Target, a DeoR family transcriptional regulator from Flavonifractor: MPPSERRSEILRLLCKRRHETAINLATEFGVSERTIRNDLVILSCYYPIQVTWGRYGGVAHLPEWFHLENRMLSPKQEILLQKLKTALDGEELQVMNSILAQFALYWEYR

Starting design, a 93-residue minibinder: SREEEIARLEAELEQAMENLYKEAEDFFPDIMAFIDVLQAAVDALASGNEPQAQAYLRQLVEMDKKLNRMRENILAAADRLEQVEEELAAAQQ

The two are predicted to dock like this:
Amino acid sequence: MPPSERRSEILRLLCKRRHETAINLATEFGVSERTIRNDLVILSCYYPIQVTWGRYGGVAHLPEWFHLENRMLSPKQEILLQKLKTALDGEELQVMNSILAQFALYWEYR
Amino acid sequence: SREEEIARLEAELEQAMENLYKEAEDFFPDIMAFIDVLQAAVDALASGNEPQAQAYLRQLVEMDKKLNRMRENILAAADRLEQVEEELAAAQQ
């Protein structure tokens, strides 16, 4: 399984389970705990995943309010941001594009 | 000796793990703060207060720069950890 596909599956599992150990994920995906630790670090750069390191290779926690199926932005909120975007340039435009990619369209790739 | 190299690599592994955890420890609070400001910007837009939404956007730009630097440092620490783990595995075969 490619690393990007594995990371997507880990995120999907955390959306269901809300917390899981690195040892259990390593067993489930047939990879080393090191591989799972790196995956969790990478995912935590883009999603609100909190990792507490230690026993069992670490515990990853995803807050109950976060849902991959539910956008953090409603369609109405997305439309407002798209309208504001038309007046932006430079760094503000780049950050707005990042916001829309990360928080409005998470799940359309399913 | 092989045993001395393994002991050295095990010490390097522990240090690489500690560095990764140190680089990553503030990321969750900082991404949560970004999300809070983003929600405030959206709320300002919804109430028709575009000047306030612009002020929040400028704040989001600076927070994004900090988060990107943290990501770079975290990914570099993860790469270093992977390198040490590969070296240790080779020494142990």

The site on the target was mostly helical. It ran from Arg34 and Arg37, past Val41, Cys45 and Tyr46 and a loop bearing Trp53, to a hydrophobic stretch including Leu80, Leu84, Val95, Ile99 and Phe103, with acidic Glu91 and Glu92 alongside. Nothing was tested at the bench: all structures and effects on binding were computed by a model.

## Candidate 1: E82F

E82F, in the binder's second helix, was predicted to bind far more tightly than the start and became the incumbent. The starting design could not be placed reliably on the target, so Glu82 offered no contacts for comparison. Phe82 lay against the target's Arg37 and Val41. An aromatic ring can cover both a valine and the flat face of an arginine, which may have anchored the binder.

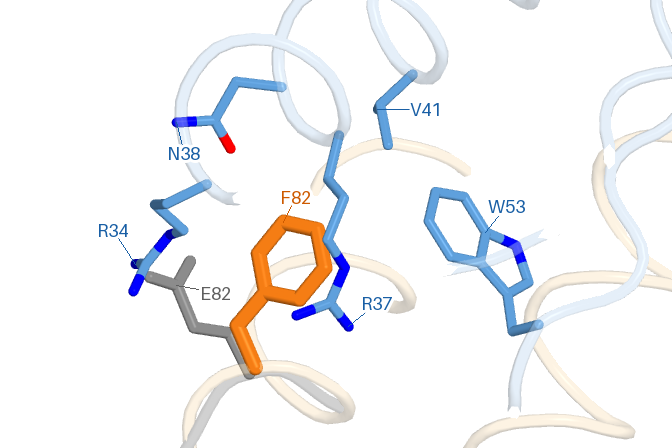
E82F near target Arg34, Arg37, Val41 and Trp53 (blue), with the old side chain in gray, the new in orange and the old binder overlaid on the new pose. Only one of the repeated predictions is pictured each time, with dashes for its possible hydrogen bonds; the text goes by what most predictions agree on, which may be fewer bonds.

## Candidate 2: I31Y

I31Y, in the first helix, ranked higher and was kept. Ile31 had only grazed the target's Tyr46, whereas Tyr31 rested against it and formed a hydrogen bond to its backbone. The longer reach and added hydroxyl probably explained the gain.

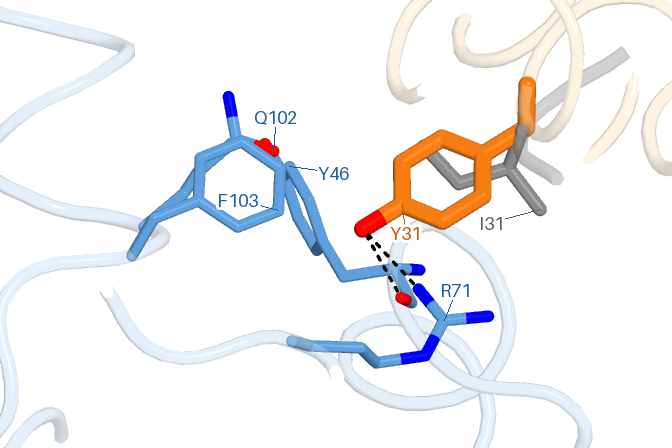
I31Y with target Tyr46, Arg71, Gln102 and Phe103.

## Candidate 3: L75V

L75V, in the second helix, left predicted binding about the same, and the incumbent stayed. Leu75 had brushed the target's Val41 and Ile42, while the shorter valine made no lasting contact. Such marginal contacts apparently contributed little.

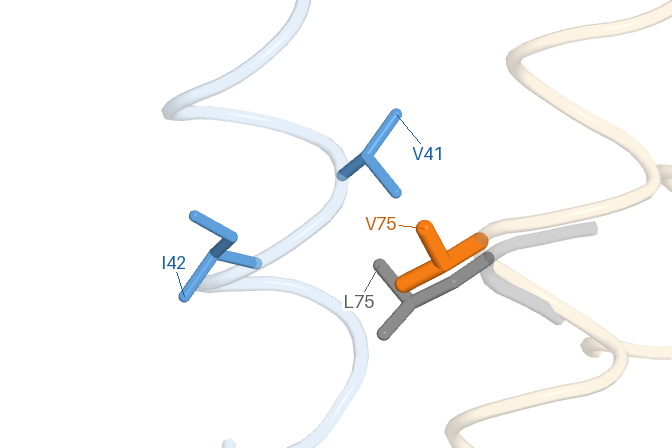
L75V beside target Val41 and Ile42.

## Candidate 4: F28L and Q54R

Together, F28L and Q54R were predicted to tighten binding, and both were carried forward. In the first helix, Leu28 kept the phenylalanine's contact with target Pro48 but exchanged Trp65 for Gln50. In the second, Gln54 had skimmed target Leu84, Leu88 and Glu92; Arg54 lay along the leucines and formed a salt bridge with the glutamate. Elsewhere, binder Tyr21 reached target Val51, and binder Leu57 reached target Val95 and Met96.

Arginine's hydrocarbon stem and charged tip suit a greasy patch with an acidic rim, but neither mutation was tried alone, so the credit could not be divided.

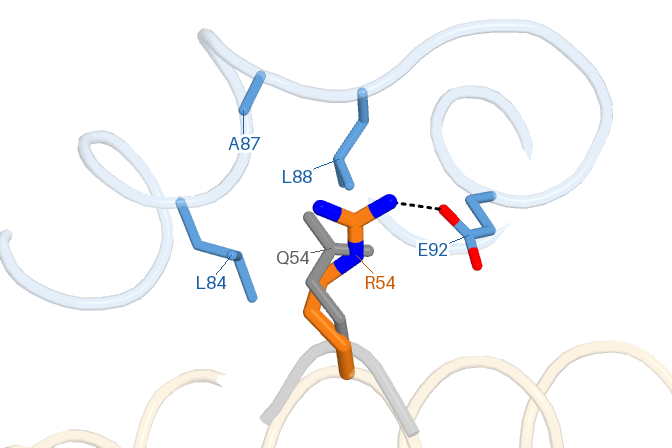
Q54R with target Leu84, Ala87, Leu88 and Glu92.

## Candidate 5: A46L and F82D

A46L with F82D ranked far lower and was discarded. In the first helix, Leu46 met target Lys76 and Leu80, where alanine had hardly reached Leu80. Asp82 gave up the ring's packing against target Arg37 and Val41 for glancing contacts with Arg34 and Asn38. Binder Leu81 also lost target Trp53, although binder Leu20 gained target Val41 and binder Glu85 paired with target Arg34. Given the E82F result, losing the ring was the likelier cause, though A46L could have contributed.

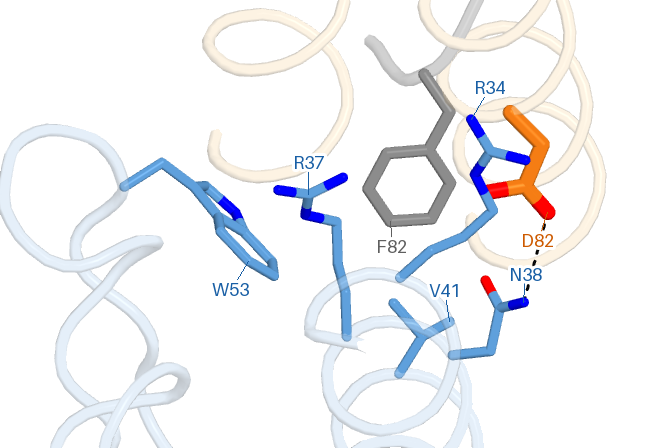
F82D among target Arg34, Arg37, Asn38, Val41 and Trp53.

## Candidate 6: I35V

I35V, in the first helix, ranked level with the incumbent and was not kept. The smaller side chain still met target Phe103 and also touched target Arg71, suggesting that either branched residue could serve here.

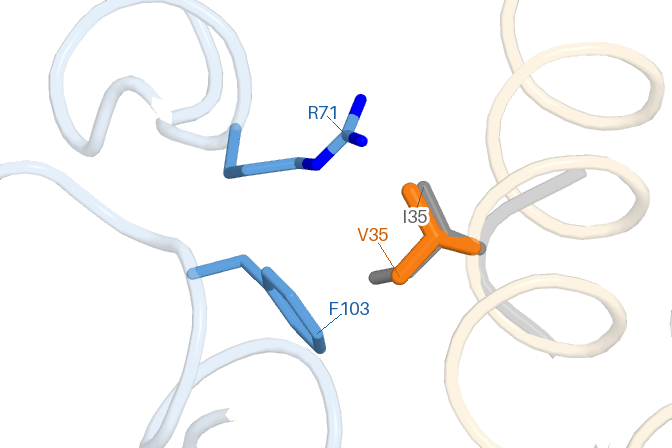
I35V beside target Arg71 and Phe103.

## Candidate 7: Q39M

Predicted binding hardly moved with Q39M, so the first helix retained its glutamine. A faint contact with target Gln77 gave way to an equally faint one with Leu73. Binder Tyr21 shifted from target Val51 to Thr52 and Trp53, gaining a backbone hydrogen bond, while binder Leu57 lost target Val95. Position 39 appeared peripheral.

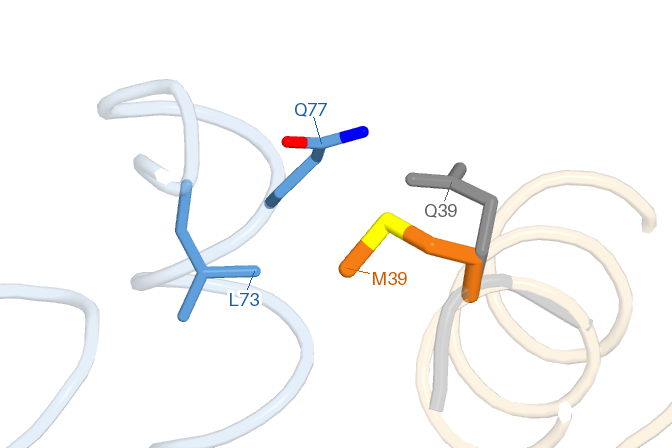
Q39M near target Leu73 and Gln77.

## Candidate 8: L45Y and A46H

The first-helix pair L45Y and A46H was predicted to bind more weakly and was dropped. Leu45 had nestled among target Leu80, Leu81 and Leu84, but Tyr45 no longer met Leu81. His46, like alanine, only grazed target Leu80. Binder Glu50 and Leu57 also lost target Leu84 and Val95, respectively. A rigid, polar-tipped ring may have fitted the leucine cluster poorly, although its effect was not separated from the histidine's.

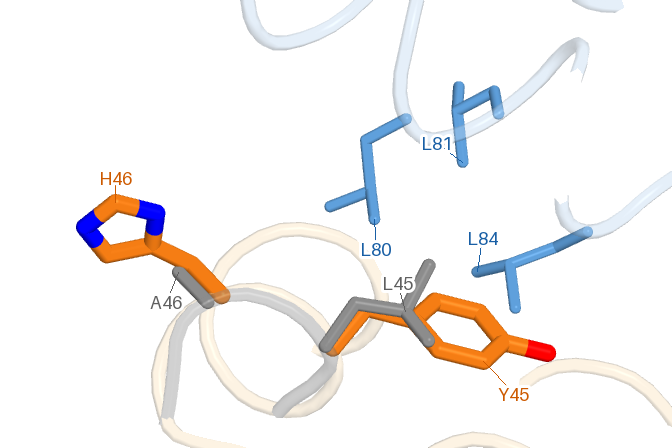
L45Y and A46H with target Leu80, Leu81 and Leu84.

## Candidate 9: V42L

V42L, in the first helix, ranked about the same, leaving the incumbent in place. Leucine added target Leu73 to valine's contacts with Gln77 and Leu81. However, binder Leu45 lost target Leu81 and binder Leu57 lost target Met96, so the local gain may have been offset.

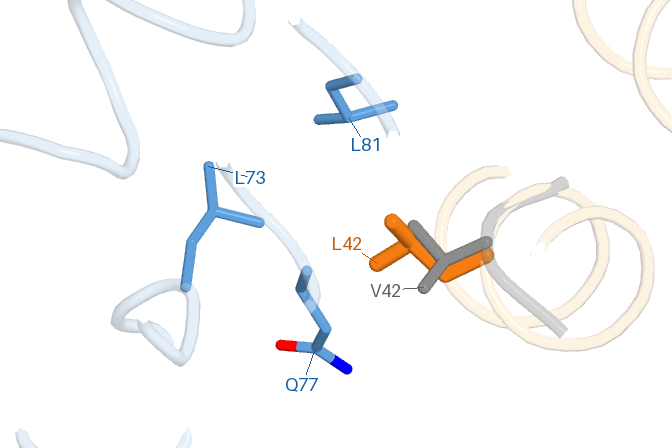
V42L among target Leu73, Gln77 and Leu81.

## Candidate 10: L38I and R58E

Combining L38I and R58E made no clear difference to predicted binding, and neither was retained. In the first helix, Ile38 preserved leucine's packing against target Ile99 and Phe103. In the second, Arg58 had scarcely touched target Glu92, and Glu58 placed a like charge near it. Binder Leu57 also lost target Val95. The contacts did not explain why these changes carried no evident cost.

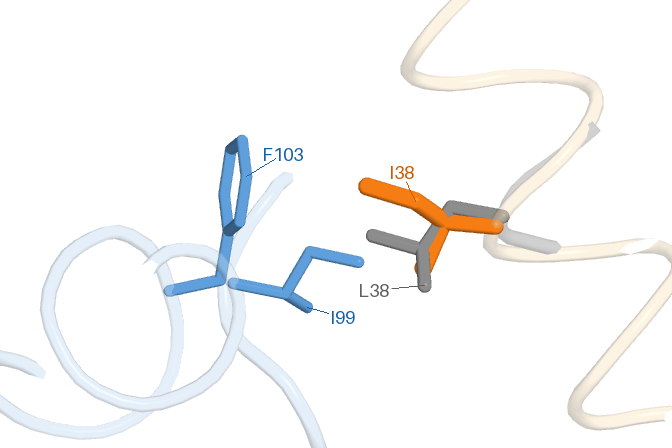
L38I beside target Ile99 and Phe103.

## Candidate 11: Y21N

Y21N, in the first helix, ranked on a par with the incumbent and was set aside. Tyrosine's packing against target Val51 was replaced by a hydrogen bond from asparagine to the backbone of target Trp53, plausibly an even trade.

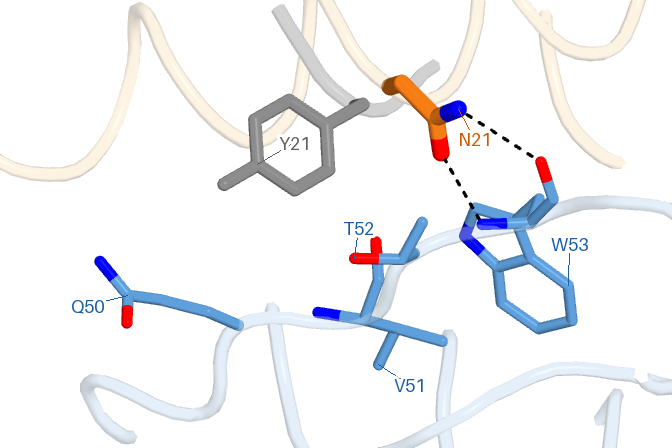
Y21N with target Gln50, Val51, Thr52 and Trp53.

## Candidate 12: F34M

F34M was predicted to bind more weakly, so the first helix kept Phe34. Its ring had spanned target Val95, Ile99 and Phe103, whereas methionine reached only Phe103. Binder Leu57 and Phe82 also lost target Val95 and Val41, respectively. Hydrophobicity alone seemed insufficient here, perhaps because a slim, flexible chain covered less of the patch than a broad ring.

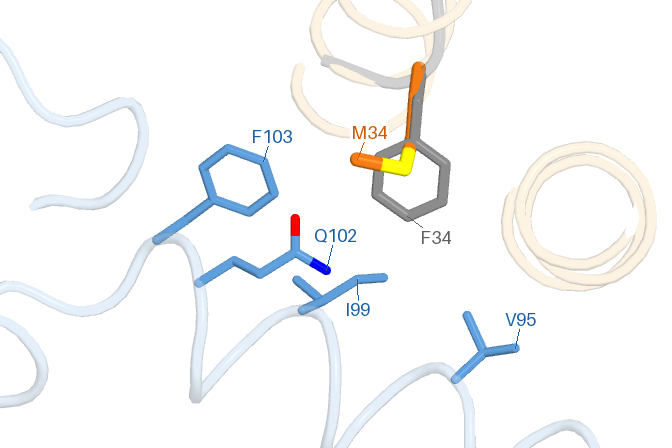
F34M among target Val95, Ile99, Gln102 and Phe103.

## Candidate 13: L75V

L75V, now tried in an incumbent carrying Leu28 and Arg54, again ranked about the same and was not adopted. In this setting Leu75 rested against target Cys45, which valine only brushed, and binder Leu57 lost target Val95. The longer side chain seemed dispensable in both backgrounds.

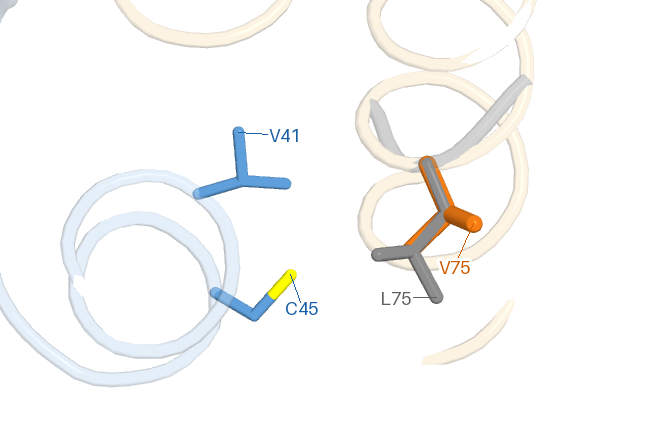
L75V near target Val41 and Cys45.

## Candidate 14: R2Q

R2Q left predicted binding essentially unchanged, and the incumbent stood. At the beginning of the first helix, neither arginine nor glutamine had a persistent partner on the target.

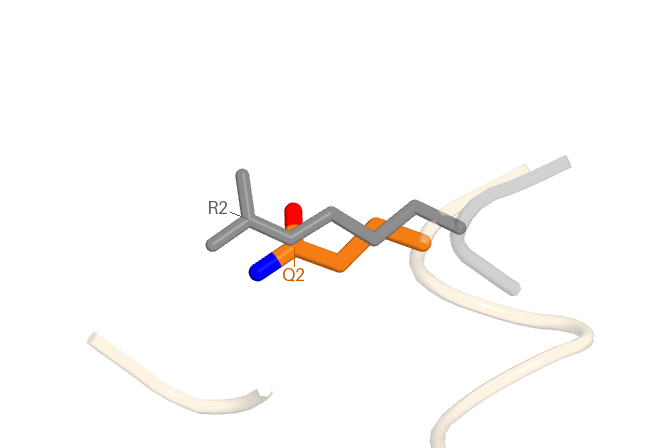
R2Q, with no target residue near enough to draw.

## Candidate 15: D64V

D64V, in the second helix, ranked lower and was rejected. Both side chains lay against target Val95, so the more hydrophobic one found no new partner. Binder Tyr31 gained target Phe66, but binder Leu57 lost target Val95 and binder Phe82 lost target Val41. The local contact did not explain the decline, which may have reflected a shift in how the binder sat.

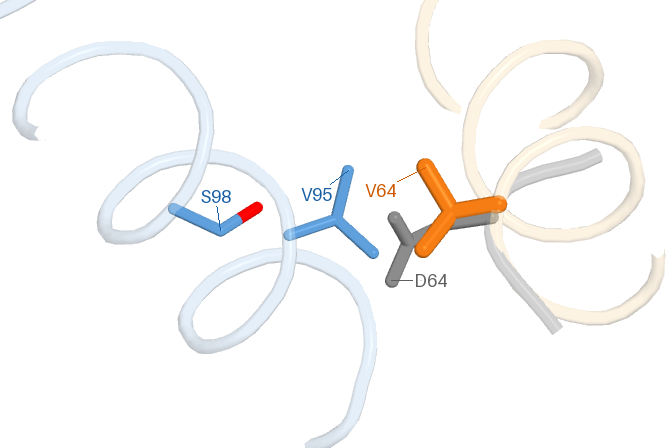
D64V beside target Val95 and Ser98.

## Candidate 16: L20Y

L20Y, in the first helix, was predicted to bind more tightly and became the incumbent. Both residues leaned on target Trp53, but tyrosine may have matched the flat indole better. Neighbouring binder Tyr21 traded target Val51 for a hydrogen bond to the Trp53 backbone, and binder Phe82 gained target Arg34, so some of the benefit could have been indirect.

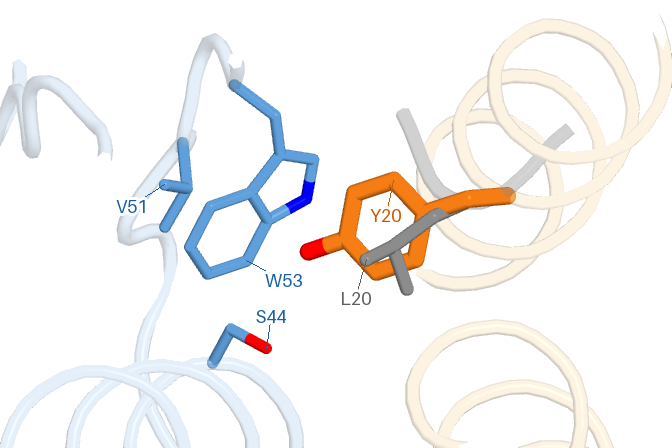
L20Y with target Ser44, Val51 and Trp53.

## Candidate 17: Y20L and I74V

Y20L with I74V ranked far lower, and the incumbent remained. Position 20 still met target Trp53, and position 74, in the second helix, still met target Cys45, so the contacts revealed little. Undoing L20Y presumably surrendered its benefit. Because the fall exceeded that earlier gain, shortening Ile74 probably cost something too.

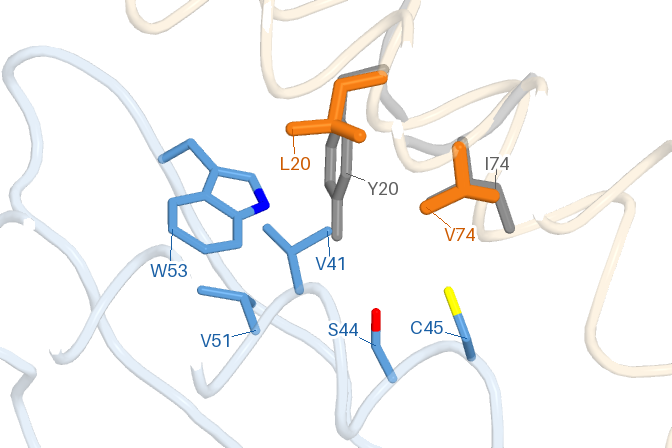
Y20L and I74V with target Val41, Cys45 and Trp53.

## The final design

Candidate 16 was the best overall. It carried L20Y, F28L, I31Y, Q54R and E82F, and was predicted to bind far more tightly than the start.

Final sequence: SREEEIARLEAELEQAMENYYKEAEDFLPDYMAFIDVLQAAVDALASGNEPQARAYLRQLVEMDKKLNRMRENILAAADRLFQVEEELAAAQQ

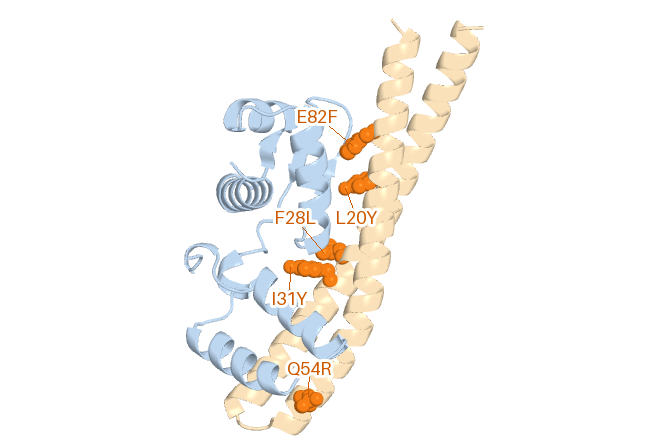
The final complex, with the target pale blue, the binder pale orange and side chains that differ from the start as orange spheres.

The predictions favored aromatic side chains along the binder: Phe82 against target Arg34, Arg37, Val41 and Trp53; Tyr20 against target Trp53; Tyr31 hydrogen-bonded to the backbone of target Tyr46; and Phe34 by target Ile99. They also favored Leu45 in the target's leucine cluster, Ile74 on target Cys45, and Leu28 together with Arg54, which paired with target Glu92, although these preferences came from double mutations.

Substitutions at binder positions 2, 21, 35, 38, 39, 42, 58 and 75 made little predicted difference. The changes to avoid, by these predictions, were an acidic residue at 82, methionine at 34, valine in place of Asp64, and the combinations L45Y with A46H and Y20L with I74V.